Target: the ComK family protein from Staphylococcus.

Target sequence: MHDTKKQPIILYMANYPHQCFQVECVYNIFRKLTKNSIKHYLNLLTRMYPLPKNVVSTDLKQMLNIRKHLPIIINASTILFPIKHKRASMQYFINGMQITGIKKENQQTRLIFTNGKQLVIKAPYQFIHRKWLECIFLHNFIFIGHD

Starting binder: DDDEDDEDFLSDEKERKEYKKEKKKFKKDIKKLKKFLKKAKKKNDLKLLKELMKMFINISENVPNPKIIAEFINSELLQDIFDYMRKVLKKLQQ

Computed backbone of the complex, before any changes:
Amino acid sequence: MHDTKKQPIILYMANYPHQCFQVECVYNIFRKLTKNSIKHYLNLLTRMYPLPKNVVSTDLKQMLNIRKHLPIIINASTILFPIKHKRASMQYFINGMQITGIKKENQQTRLIFTNGKQLVIKAPYQFIHRKWLECIFLHNFIFIGHD
Amino acid sequence: DDDEDDEDFLSDEKERKEYKKEKKKFKKDIKKLKKFLKKAKKKNDLKLLKELMKMFINISENVPNPKIIAEFINSELLQDIFDYMRKVLKKLQQ
């Protein structure tokens, strides 16, 4: 019998307005609630998957036309971009490598992930689409073509 | 005489027709990009390479369906572009 064990891959993180926990970490195969902040969790992720220094040079960022903040590169399956809502405490960190669909829904954007899970975000479609492209470009430049 | 009743699926059929139209236009734009890459490589011109990347980004940003871009991103053309870009960046460090 072959036990195919899927490795957990984060889909997104969201802070929750709930007294019992601060952050919901949603993986492809489970969901975790934690009192750690998103910042603490991001620090843990980057320490688990250390990358060489200066993986993305200023020249590369400009050549790829990456706007504002560079997505956070964890590993080949996980590159996270932030979504913050003005005036709200809600924020997301979305794994661009796990998006299989992006749908415009009026003033909102629906994300579809590799496991079929969906997330609706109050953010413009073109902003989400652009950050997704940035993740894809970084992934292809950094992780593809080196073997 | 093959009469097809497409009106029964108007909303789904309309979405399928728009997807096919977008995909066809995207493929045409990518063919132009591929020809431009070959020209840039042969002339070994850094200015043409920077323009190539600008063209690719503009094409990608204007495609509303990310499924179309995802099919292309796993293609050899994107890797050819990045392989050439790595060569150029390496030369600039000297």

All structures and binding effects here are computed predictions, and none should be taken as an experimental result.

## Variant 1

The substitutions were F56Q and S60T in binder helix 2, I69H in helix 3 and L78I in helix 4. The old residues lay against the target's F137, L133, W132 and N140, respectively, all on one helix.

With these in place, the target was predicted to be engaged far worse than by the starting design, which remained the reference. No reliable binding pose emerged. Putting polar side chains against two target aromatics was a plausible cause.

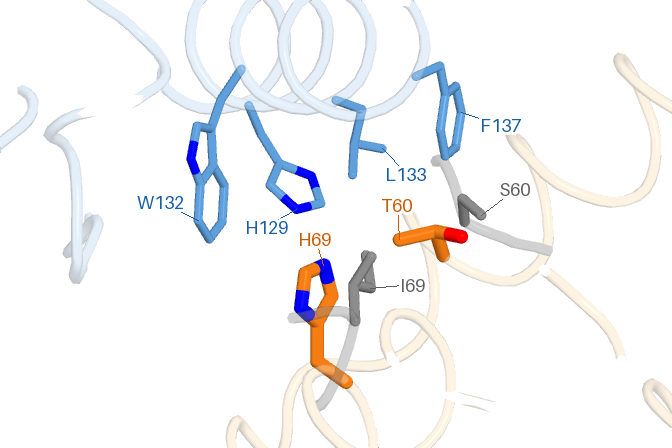
I69H and S60T near target H129, W132, L133 and F137, with old side chains gray, new ones orange and the target's blue. These views use one predicted model apiece and draw its polar contacts as dashes; the text goes by what most predictions agree on, which may be fewer bonds.

## Variant 2

F56W, I69L and L78F changed the binder's contacts with target F137, W132 and N140. Q79T replaced a helix 4 glutamine that hydrogen-bonded to target N140 and touched I144.

The predicted affinity trailed the reference's by a long way, and the placement was uncertain. The first three positions stayed hydrophobic, so shape may have mattered, as may the shorter reach of threonine.

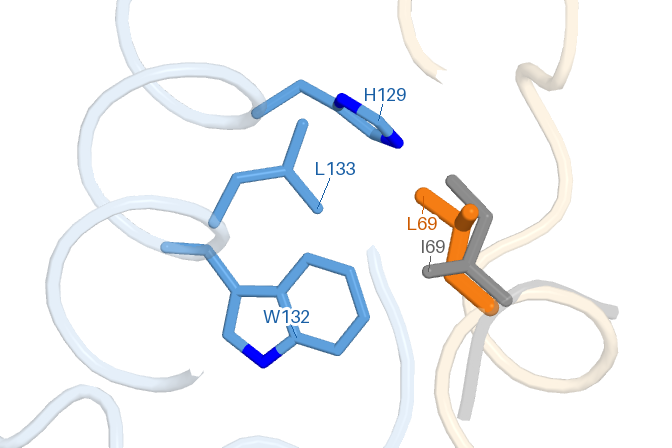
I69L, laid onto the earlier design's pose, near target H129, W132 and L133.

## Variant 3

F82L, M85F and L89K all fell in helix 4. Binder F82 sat among target L64, F137, N140 and F141, while M85 and L89 both met target M63 and F141, with M85 also reaching L64.

Here's the deal with this variant: it was predicted to bind worse, with no dependable pose. This largely nonpolar patch probably took poorly to a reshaped partner carrying a new charge.

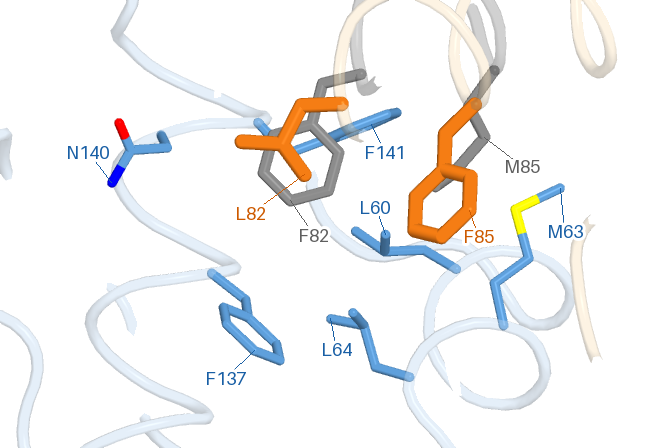
F82L and M85F near target M63, L64, F137 and F141.

## Variant 4

E61A removed a helix 2 glutamate that formed a salt bridge with target R130. R86N shortened a helix 4 arginine that hydrogen-bonded to the backbone of target N140, F141 and I144 and lay against F141 and H146.

Predicted binding dropped, and the complex could not be modelled with confidence. Alanine cannot form a salt bridge and asparagine lacks arginine's reach, so either loss could have been responsible.

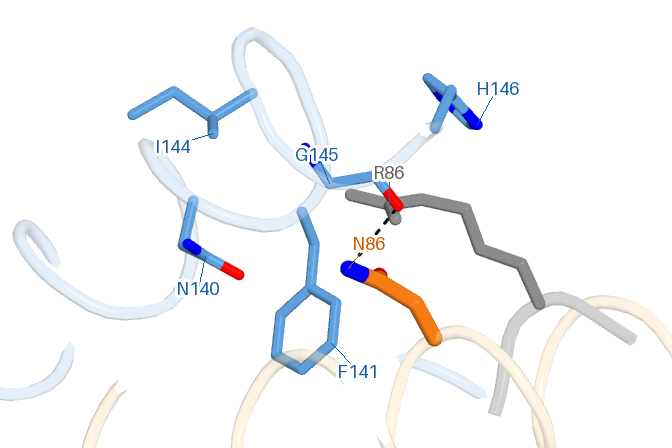
R86N near target N140, F141, I144 and H146.

## Variant 5

A70W enlarged a helix 3 residue with no consistent target contact. M85Y and R86I replaced the methionine against target M63, L64 and F141 and the arginine that held the target backbone.

The expected effect on affinity was strongly detrimental, with no trustworthy pose. Isoleucine has no side-chain hydrogen bond donors, and the new aromatics may have crowded the interface.

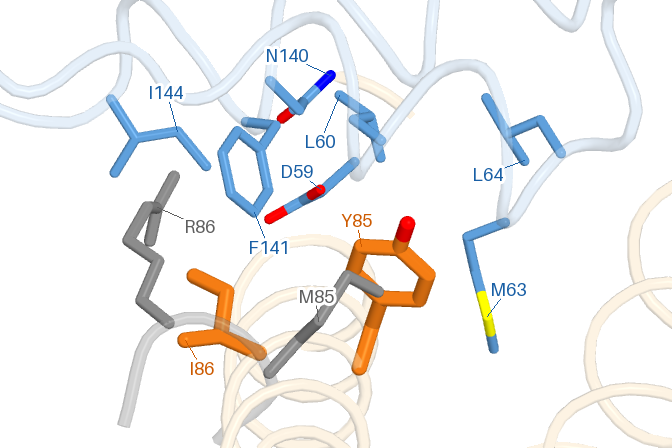
M85Y and R86I near target M63, L64, N140, F141 and I144.

## Variant 6

P66H and I69N changed helix 3 residues touching target W132, with the proline also meeting strand residues G101 and I102. F82K replaced the ring among target L64, F137, N140 and F141.

These substitutions strongly disfavored predicted binding and left the pose unresolved. All made nonpolar contact residues more polar, and burying a lysine at 82 would likely be especially costly.

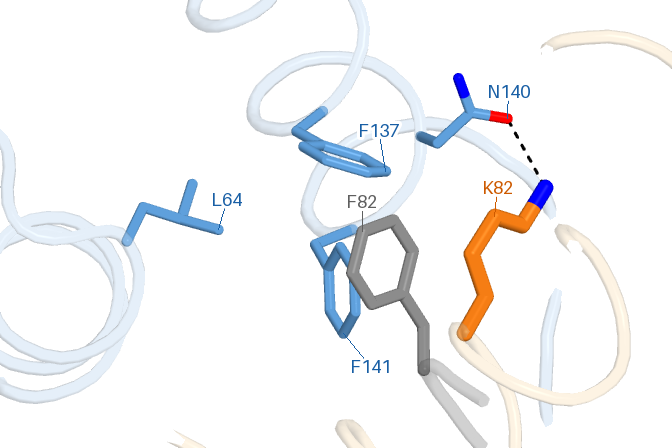
F82K near target L64, F137, N140 and F141.

## Variant 7

P66V and I73A both lay in helix 3. Binder P66 had touched target G101, I102 and W132, and I73 had rested on target I136.

With this pair, the target was predicted to be engaged far better, and the variant became the reference. V66 kept the proline's partners, A73 only grazed target I136 and N140, and binder L89 gained contact with target D59 and L60. A smaller residue at 73 or a less constrained backbone at 66 may have let the binder settle better, but neither was tested alone.

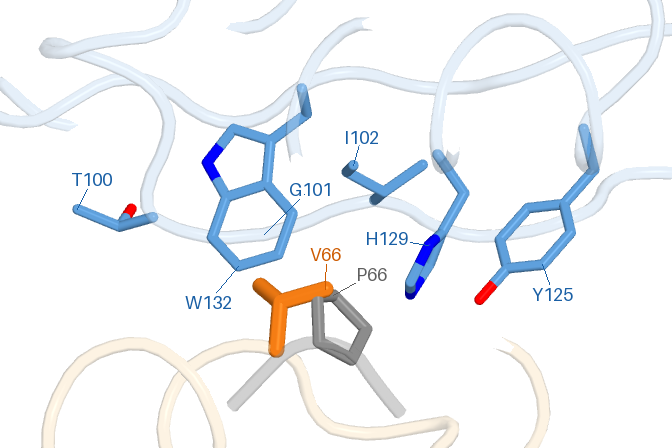
P66V near target G101, I102 and W132.

## Variant 8

K50N and F56K changed helix 2. Binder K50 had only brushed target Q62 and M63, whereas F56 lay against target F137.

The computed affinity fell far short of the reference's, and no convincing pose was found. F56K was the likelier cause, since it exchanged an aromatic contact for a charge.

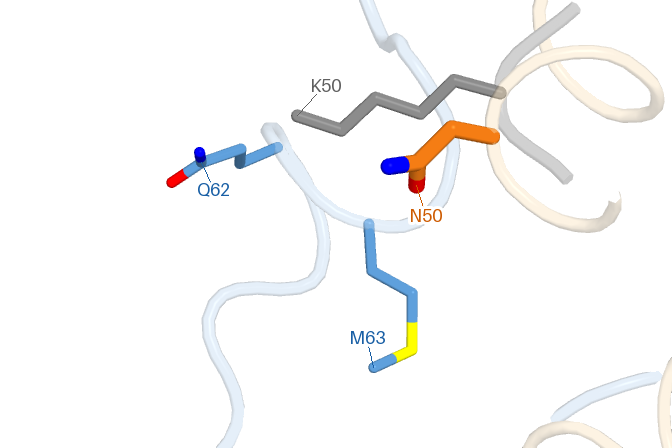
K50N near target Q62 and M63.

## Variant 9

The substitutions were M53L in helix 2 and I69S and A73K in helix 3. Binder M53 had touched target F137, I69 had met W132, and A73 had skimmed I136 and N140.

This one was predicted to bind far worse, again without a reliable pose. A small, polar serine would cover the tryptophan poorly, which made I69S a reasonable suspect.

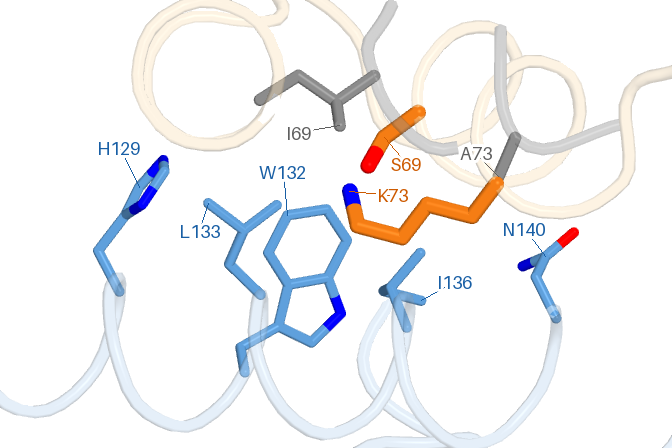
A73K and I69S, laid onto the earlier design's pose, near target W132, I136 and N140.

## Variant 10

K50L, M53A and I57M in helix 2 came with A70L in helix 3. Binder K50 had light contact with target Q62 and M63, as did A70 with W132. M53 and I57 both touched target F137, and I57 also reached N65 and R130.

Predicted binding rose, making this the new reference. L50 settled against target Q62, A53 against L64 and L70 against W132, while M57 kept the isoleucine's partners. Binder E61 added a salt bridge to target R67, S60 reached F137, and V63 made a backbone hydrogen bond to H129. These gains apparently outweighed binder V66 losing target G101 and I102, and binder L46 losing M63.

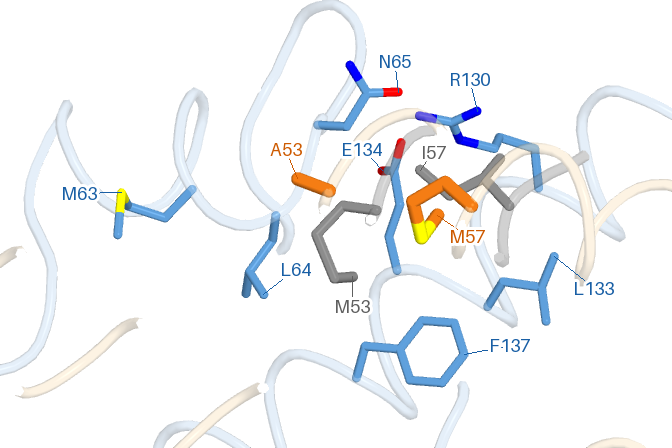
I57M and M53A near target L64, N65, R130 and F137.

## Variant 11

I69L and L70G changed binder residues on target W132, with I69 also touching L133. L78T replaced a leucine against target F137 and N140, and D83L a helix 4 residue with no lasting contact.

The predicted effect on affinity was severely detrimental. L69 retained its partners, but G70 and T78 kept only faint contact, and L83 made none consistently. Binder L50, A53 and M57 also lost target Q62, L64 and N65, respectively. Thinner packing and a helix-destabilizing glycine were plausible reasons.

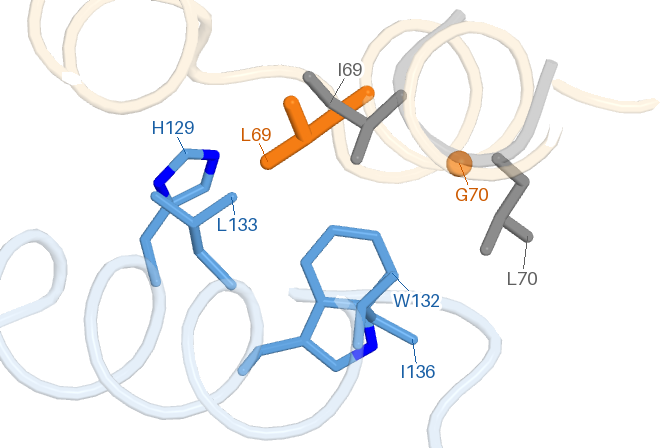
I69L and L70G near target W132 and L133.

## Variant 12

A73K and N74Y in helix 3 were combined with L78I. Binder A73 had grazed target I136 and N140, N74 had no regular partner, and L78 lay against target F137 and N140.

Together they had a roughly neutral influence on predicted binding, so the reference stayed. Y74 reached target H139 and I144, and K73 remained marginal. I78 lost steady contact, and binder E61 lost its bridge to target R67. Gains and losses may have cancelled. The tolerance of K73 here also suggested that it was not the main problem in variant 9.

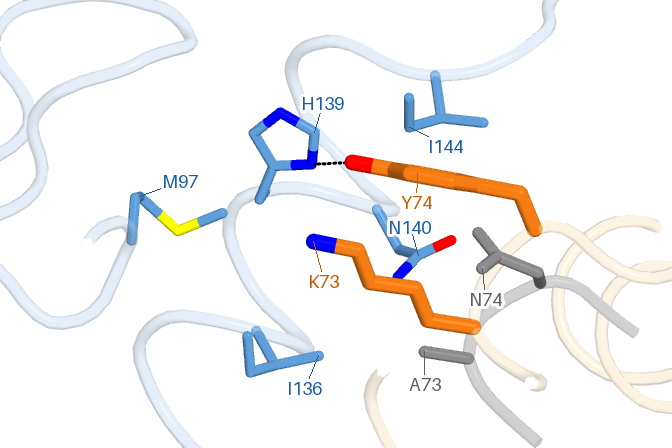
A73K and N74Y near target I136, H139, N140 and I144.

## Variant 13

P64S changed a binder loop residue that brushed target Y125 and H129. In helix 4, K90R replaced a residue without a steady partner, and Q93H one that just reached target D59.

With these in place, the target was predicted to be engaged better, and this became the reference. H93 hydrogen-bonded to target D59, while S64 stayed marginal and R90 found no partner. Binder M85 and L89 picked up target F141, and V66 reached T100. The new hydrogen bond may have steadied the end of helix 4, although Q93H was not isolated.

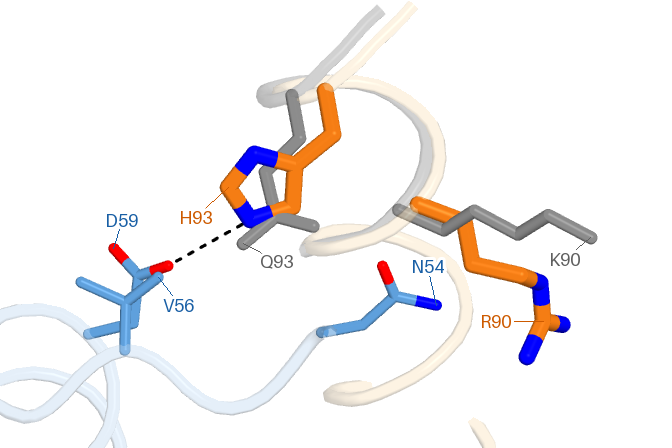
Q93H and K90R near target N54, V56 and D59.

## Variant 14

The substitutions were F56Y, E61D, V66I and L78Q. Binder F56 had touched target L64 and F137, E61 had bridged to R67 and R130, V66 had met T100 and W132, and L78 had rested on F137 and N140.

The modelled affinity trailed that of the reference. I66 spread across target I99 to I102 while keeping W132, but Y56 lost L64, the shorter D61 bridged only to R130, and Q78 scarcely reached N140. Binder S60 and F72 also lost target F137. Extra contact at the strand seemingly could not offset these losses.

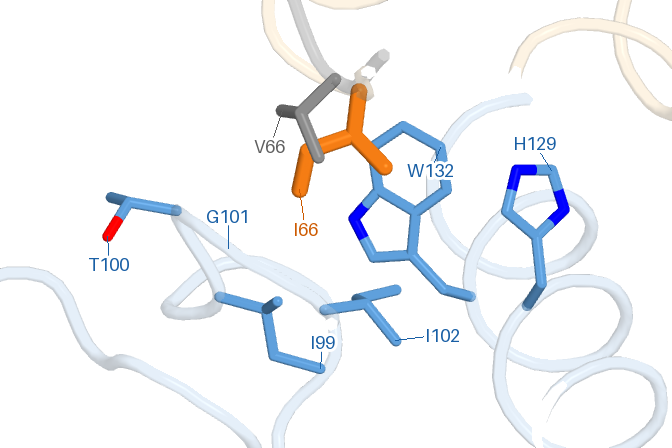
V66I near target I99, T100, G101, I102 and W132.

## Variant 15

This variant combined L50Q, S64H, M85D and R86S. Binder L50 had touched target Q62, S64 had skimmed Y125 and H129, M85 had met M63 and F141, and R86 had bonded to the backbone of N140, F141 and I144.

The upshot was far worse predicted binding. H64 gained a hydrogen bond to target Y125, but Q50 lost steady contact, D85 kept only M63, and S86 lost the backbone bonds. Losing those bonds while placing a carboxylate by a nonpolar patch probably dominated.

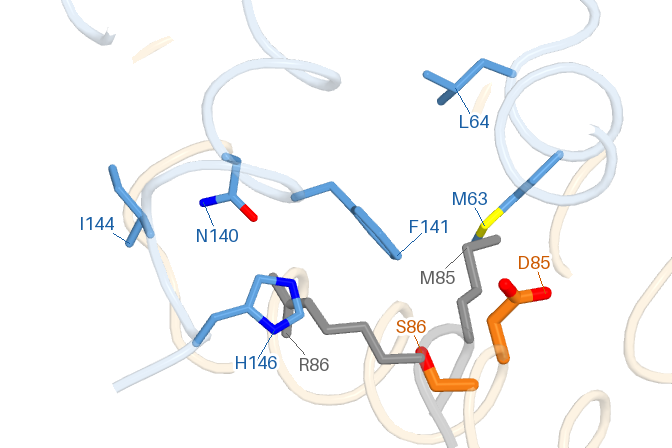
R86S and M85D near target M63, L64, N140, F141 and I144.

## Variant 16

S11E, L48A and L92M lay in binder helices 1, 2 and 4. None of the old residues touched the target consistently.

Predicted binding stayed about level, and the reference was kept. Only M92 made even light contact, with target D59 and M63, so these positions probably contributed little to the interface.

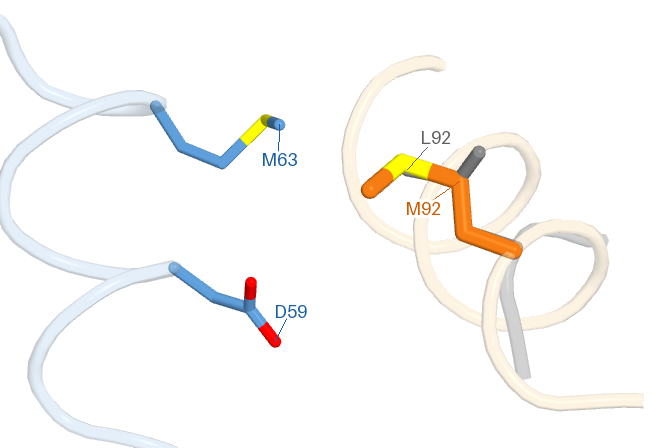
L92M near target D59 and M63.

## What the predictions favor

Variant 13 was the best overall, with a confidently modelled interface and far better predicted binding than the start. It carried K50L, M53A, I57M, P64S, P66V, A70L, I73A, K90R and Q93H.

Final binder: DDDEDDEDFLSDEKERKEYKKEKKKFKKDIKKLKKFLKKAKKKNDLKLLLELAKMFMNISENVSNVKIILEFANSELLQDIFDYMRKVLRKLHQ

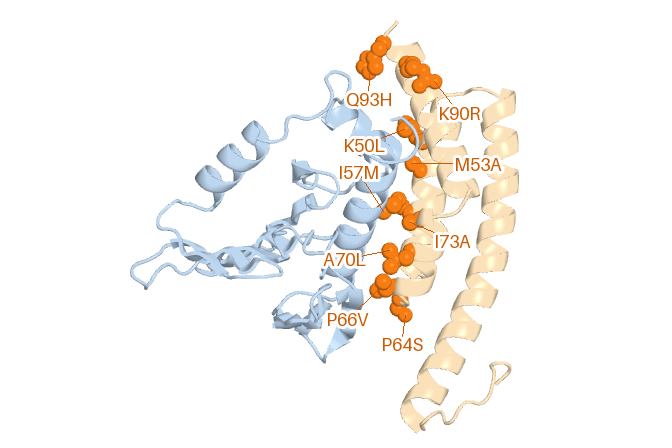
The final complex, with the target pale blue, the binder pale orange and side chains that differ from the start as orange spheres.

Because substitutions always came in groups, these preferences are inferences. The predictions favor nonpolar coverage of target M63, L64, F137 and F141 by binder F56, M57, L78, F82, M85 and L89, with L49 and L50 beside target M63 and Q62. Around target W132 and L133, they favor valine at binder position 66, isoleucine at 69 and a small serine at 60.

The favored polar anchors are binder E61, long enough to reach both target R67 and R130, R86 against the target backbone at N140, F141 and I144, and H93 at target D59. Binder position 73 did not appear to need a large hydrophobic residue.

Avoid shortening binder E61 or R86, or putting charged or polar residues on the nonpolar face. Even conservative swaps deserve caution, since every variant that altered binder F56, I69, F82 or M85 was predicted to bind worse.